The antibody in this series covered a patch of Cystatin-B, from the fish Oryzias, where a helix, several strands and their neighboring loops meet. The surface mixed hydrophobic and aromatic side chains with charged ones, and both variable domains, VH and VL, rested on it.

Target sequence: LKCKRGLTETRVANEDIQKICNLVKDRAEEMAGKRFDLFGAISYRSQVVAGIMYYIKVRTVIGKENFVHIEVFEDLEGNTELVKIQDGHKYPDPIEPL

Starting antibody: VH: QVQLQESGPGLVKPSETLSLTCTVSGFSVSNIVLHWVRQAPGKGLEWLGVIAGKIFKSYNTPFTSRLTISVDTSKNQFSLKLSSVTAADTAVYYCARLEKFAFAHWGQGTLVTVSS VL: EIVLTQSPDFQSVTPKEKVTITCRASQSVSKYLHWYQQKPDQSPKLLIKHASQLASGIPSRFSGSGSGTDFTLTINSLEAEDAATYYCQQSLNMAMTFGQGTKLEIK

Every structure and every change in binding described here was predicted by computer rather than measured. Numbering is sequential along each chain, and residues without a VH or VL label belong to the target. Each mutant was made from, and compared with, the best design so far, called the parent sequence.

The first substitution, VH G53W, put tryptophan in place of a CDR-H2 glycine that grazed the target's Val12 and Ala13. It was predicted to impair binding severely. No reliable pose emerged, and a plausible reason is that the large ring had no room so close to the target.

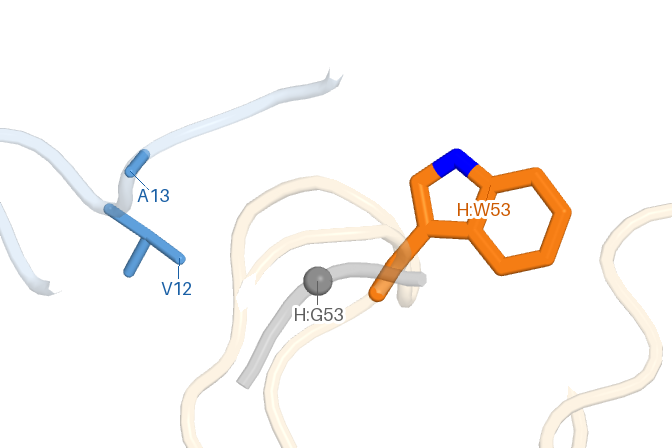
VH G53W overlaid on the parent pose, with the old residue in gray, the new one in orange, and target Val12 and Ala13 in blue. Only one of the repeated predictions is pictured each time, with dashes for its possible hydrogen bonds; some don't hold up in repeat predictions, and the text doesn't count them.

In CDR-H3, VH F101L replaced a phenylalanine that lay against Tyr91 and Pro92. On this prediction, binding would be about the same, and the parent sequence stayed. Leucine reached both target residues, suggesting that an aromatic ring was not essential here.

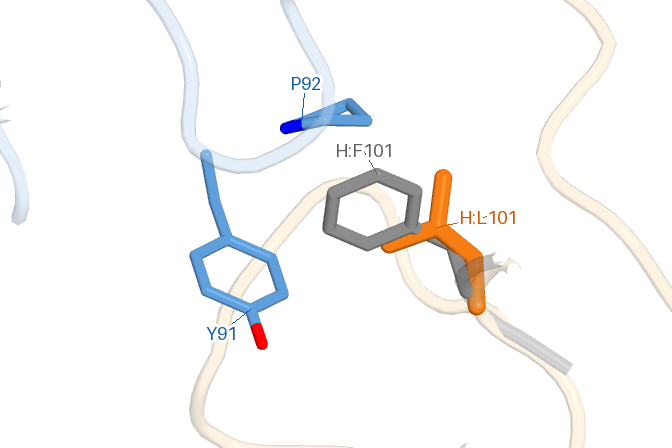
VH F101L beside target Tyr91 and Pro92.

VL M94V altered a CDR-L3 methionine that nestled against Phe67 and Tyr91 while its backbone hydrogen-bonded to Glu65. Computationally, the mutant bound far less favorably than the parent sequence. Its placement was uncertain, but short, branched valine may have lacked the reach to meet those aromatic rings.

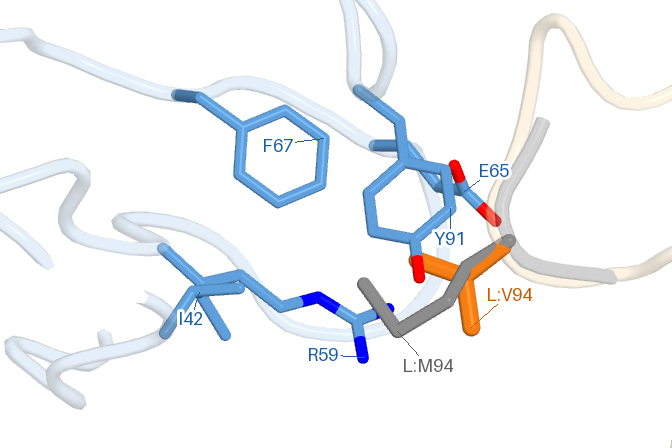
VL M94V overlaid on the parent pose, with target Ile42, Arg59, Glu65, Phe67 and Tyr91.

Next door, VL N93Y exchanged an asparagine in contact with Glu65 for tyrosine. As modelled, this probably did great harm to binding. The antibody could not be positioned with confidence, perhaps because the ring crowded the stretch of loop that held Glu65.

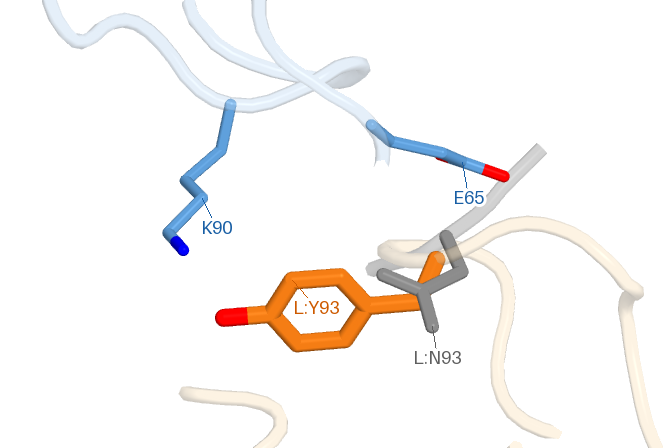
VL N93Y overlaid on the parent pose, near target Glu65 and Lys90.

VH A52Y enlarged a CDR-H2 alanine that only brushed Val12. The prediction was for much weaker binding, with no dependable pose. As at the adjacent glycine, light contact may have concealed a space too tight for an aromatic side chain.

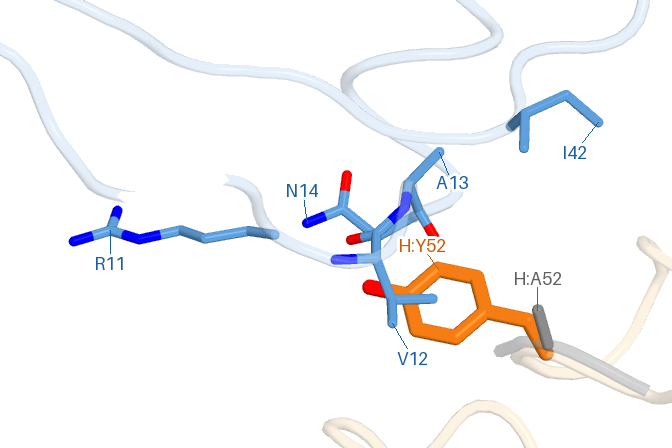
VH A52Y overlaid on the parent pose, with target Arg11 through Asn14 and Ile42.

VH I32H placed histidine in CDR-H1, where isoleucine also made glancing contact with Val12. This mutant was computed to bind more favorably, and it became the parent sequence. Histidine touched Val12 just as lightly, so the contacts did not explain the gain.

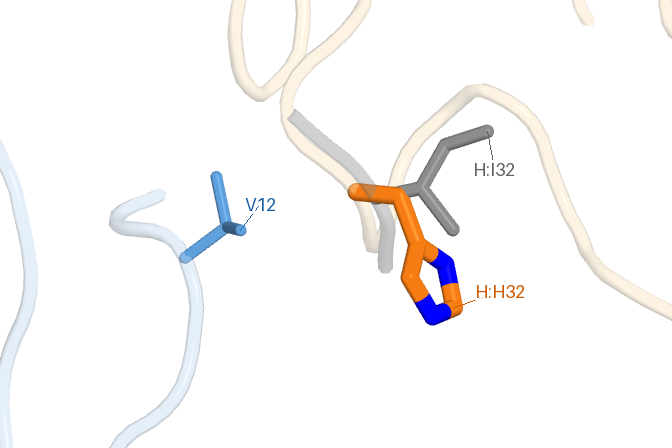
VH I32H beside target Val12.

VL S91R swapped a CDR-L3 serine, at the fringe of the target's Tyr91 and Pro92, for arginine. Binding was predicted to suffer greatly. There was no trustworthy pose to inspect, though a long, charged side chain may have been hard to accommodate where a small one had sat.

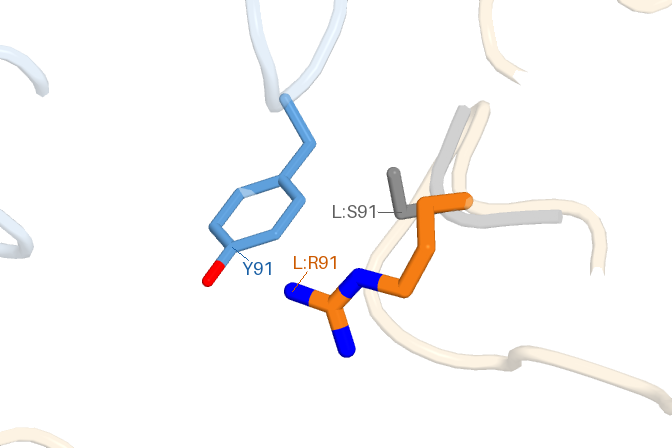
VL S91R overlaid on the parent pose, next to target Tyr91.

VH F101V returned to the phenylalanine covering Tyr91 and Pro92. On this prediction, valine would make binding much weaker, and the antibody's position was left unresolved. Since leucine had been tolerated, the likely problem was valine's shorter reach or its branching next to the backbone.

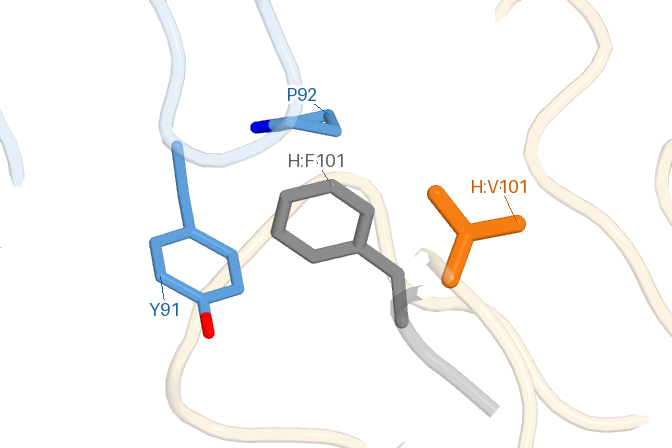
VH F101V with target Tyr91 and Pro92.

VH F56L changed a CDR-H2 phenylalanine that rested on Ile42 and Arg59. Computationally, the mutant bound comparably to the parent sequence, and it was not carried forward. Leucine kept Ile42 but let go of Arg59, which suggested that the hydrophobic contact with Ile42 was the more useful one.

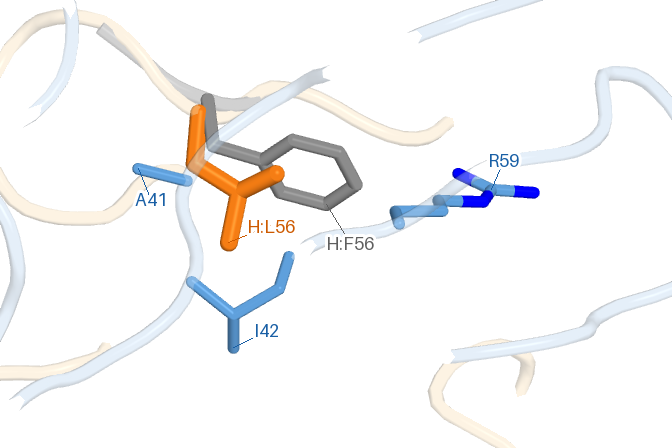
VH F56L with target Ala41, Ile42 and Arg59.

VL A95G removed the methyl group from a CDR-L3 alanine whose backbone hydrogen-bonded to Glu65. This small change was predicted to weaken binding a great deal, and it yielded no convincing pose. Glycine can make the same bond, but its flexibility may have unsettled the loop that presented it.

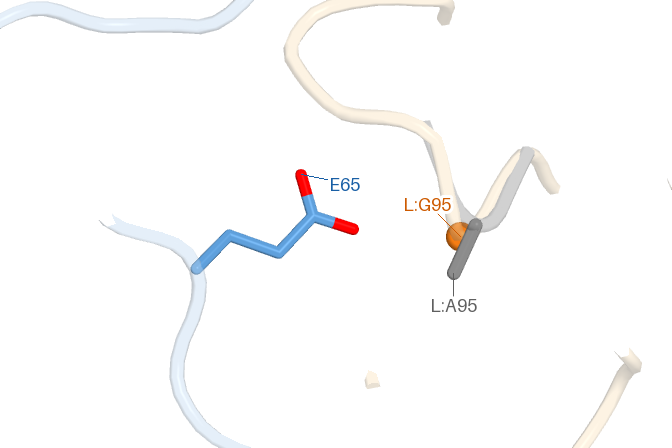
VL A95G overlaid on the parent pose, beside target Glu65.

VL L92D introduced aspartate where a CDR-L3 leucine leaned on Lys90 and Pro92. Predicted binding fell sharply, and no clear arrangement of the complex emerged. An acid near lysine can look attractive, but leucine likely served as a greasy partner for the proline ring and the lysine's hydrocarbon stem.

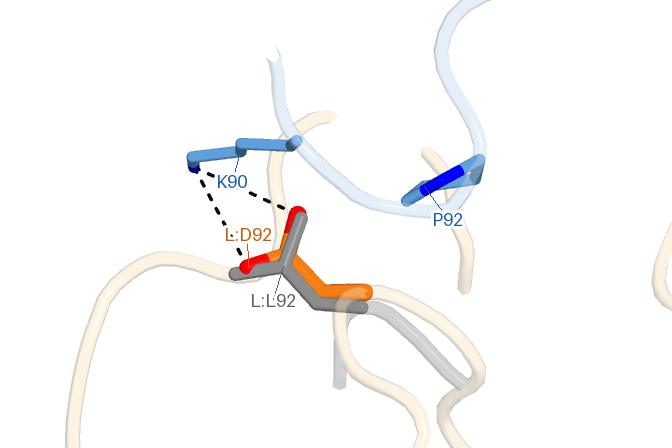
VL L92D with target Lys90 and Pro92.

In CDR-L1, VL Y32F took the hydroxyl off a tyrosine that sat against Pro92. The mutant was computed to bind far less favorably than the parent sequence and could not be placed reliably. That pointed to a role for the hydroxyl, although the tyrosine's contacts with the target did not reveal one.

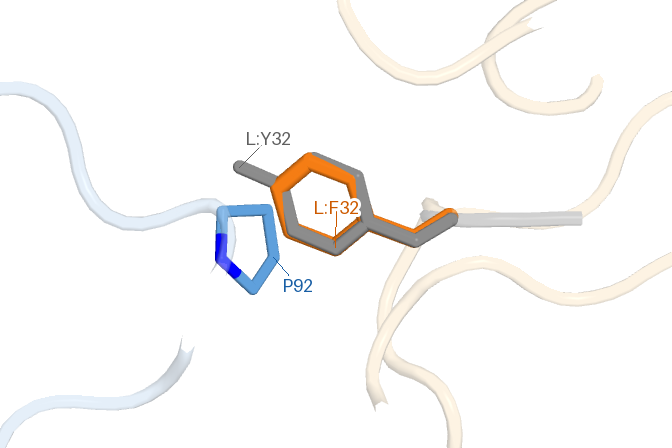
VL Y32F beside target Pro92.

VH S58L replaced a CDR-H2 serine that had hydrogen-bonded to Arg59 in the starting design but only skimmed it in the parent sequence. The substitution was predicted to improve binding greatly, and it joined VH His32 in the new parent sequence. Leucine pressed against Arg59, while VH Phe56 picked up a contact with Gly40. The likely benefit was snugger nonpolar packing, since arginine offers a hydrocarbon stem as well as a charge.

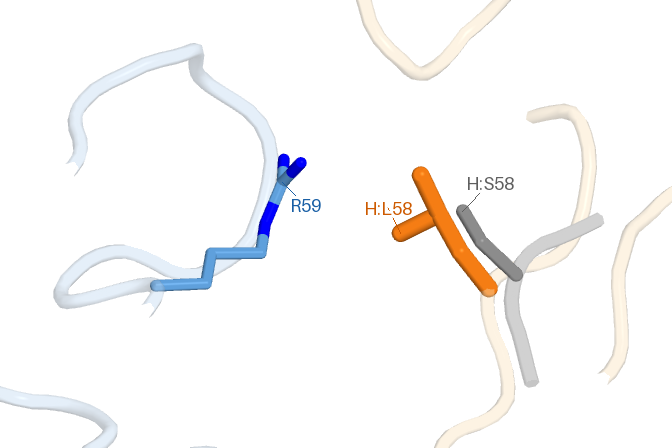
VH S58L beside target Arg59.

VH L58Q then turned that leucine on Arg59 into glutamine. On this prediction, binding would be weaker, so leucine stayed. Glutamine hydrogen-bonded to Arg59, but VH Phe56 lost its contact with Gly40. A polar bond competing with water apparently did not repay the lost packing.

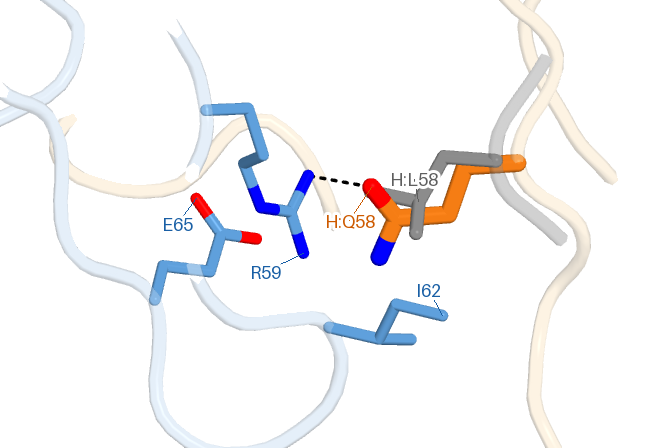
VH L58Q with target Arg59, Ile62 and Glu65.

VH I55G stripped the side chain from a CDR-H2 isoleucine lying across Ala13, Asn14 and Glu15, where a target loop enters the helix. Computationally, the mutant compared very unfavorably with the parent sequence. Glycine made no lasting contact with the target, so lost packing was the likely cause.

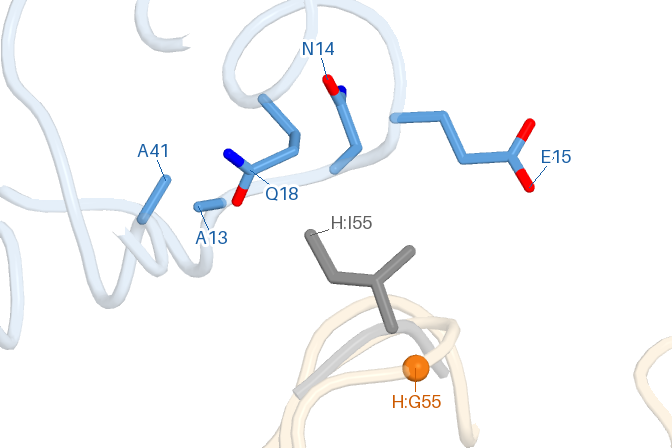
VH I55G with target Ala13, Asn14, Glu15, Gln18 and Ala41.

VH L98E put glutamate in place of a CDR-H3 leucine that touched Tyr91. It was predicted to improve binding and was taken into the parent sequence. Glutamate still lay against Tyr91 and added a hydrogen bond to it. Its methylene groups presumably suited the ring, while its carboxylate offered a partner for the hydroxyl.

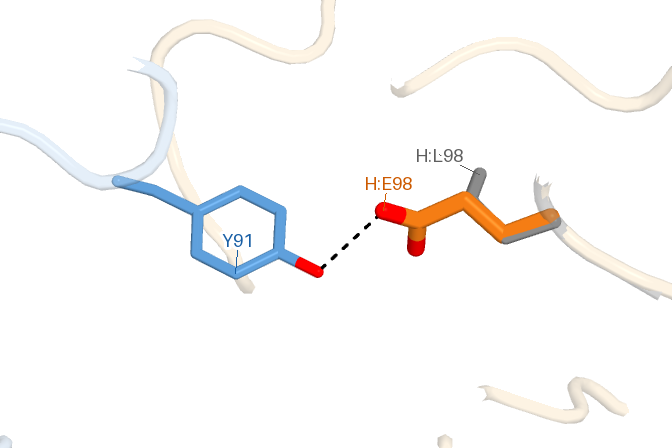
VH L98E beside target Tyr91.

VL N93D gave a negative charge to the position where asparagine contacted Glu65. Binding was predicted to be weaker, and asparagine was retained. Aspartate formed a salt bridge with Arg59, and VL Leu92 gained a backbone-to-backbone hydrogen bond with Tyr91. However, the new acid remained against the like-charged Glu65, and VL Met94 lost touch with Phe67. Those costs seemingly outweighed the new bonds.

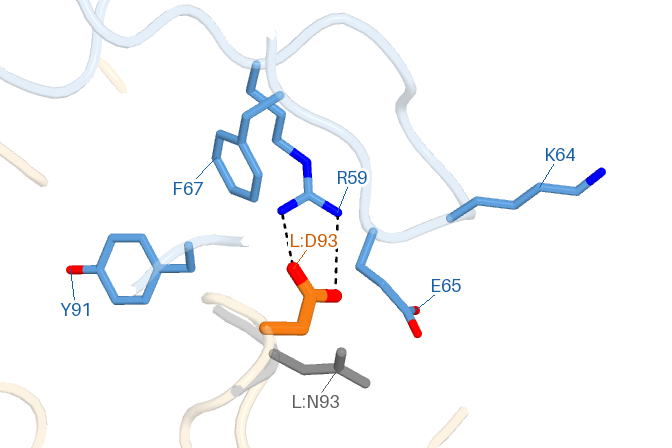
VL N93D with target Arg59, Lys64, Glu65, Phe67 and Tyr91.

The best design overall carried VH I32H+S58L+L98E with VL unchanged. It was predicted to bind far better than the starting antibody, and its interface was modelled with confidence.

Final antibody: VH: QVQLQESGPGLVKPSETLSLTCTVSGFSVSNHVLHWVRQAPGKGLEWLGVIAGKIFKLYNTPFTSRLTISVDTSKNQFSLKLSSVTAADTAVYYCAREEKFAFAHWGQGTLVTVSS VL: EIVLTQSPDFQSVTPKEKVTITCRASQSVSKYLHWYQQKPDQSPKLLIKHASQLASGIPSRFSGSGSGTDFTLTINSLEAEDAATYYCQQSLNMAMTFGQGTKLEIK

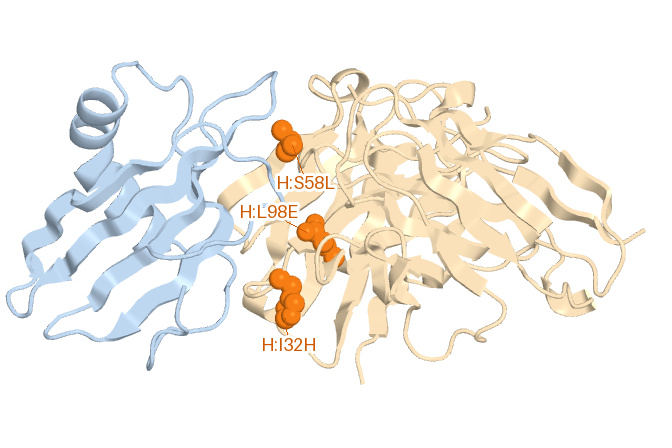
The whole final complex, with the target in pale blue, the antibody in pale orange, and the side chains that differ from the start as orange spheres.

Taken together, the predictions favored a binder that surrounded the target's Tyr91 and Pro92. That meant phenylalanine or leucine at VH 101, leucine at VL 92, tyrosine with its hydroxyl at VL 32, and a glutamate at VH 98 able both to pack and to hydrogen-bond. Nearby, they favored the long VL Met94 against Ile42, Phe67 and Tyr91, with its backbone and that of VL Ala95 bonded to Glu65, and the neutral VL Asn93 alongside.

On the rest of the patch, the predictions favored hydrophobic side chains in CDR-H2: isoleucine at VH 55 against the start of the helix, phenylalanine or leucine at VH 56 on Ile42, and leucine at VH 58 on Arg59. Histidine was preferred to isoleucine at VH 32, for unclear reasons. The changes to avoid were bulky residues at VH 52, VH 53, VL 91 and VL 93, valine at VH 101 or VL 94, glycine at VH 55 or VL 95, and aspartate at VL 92 or VL 93.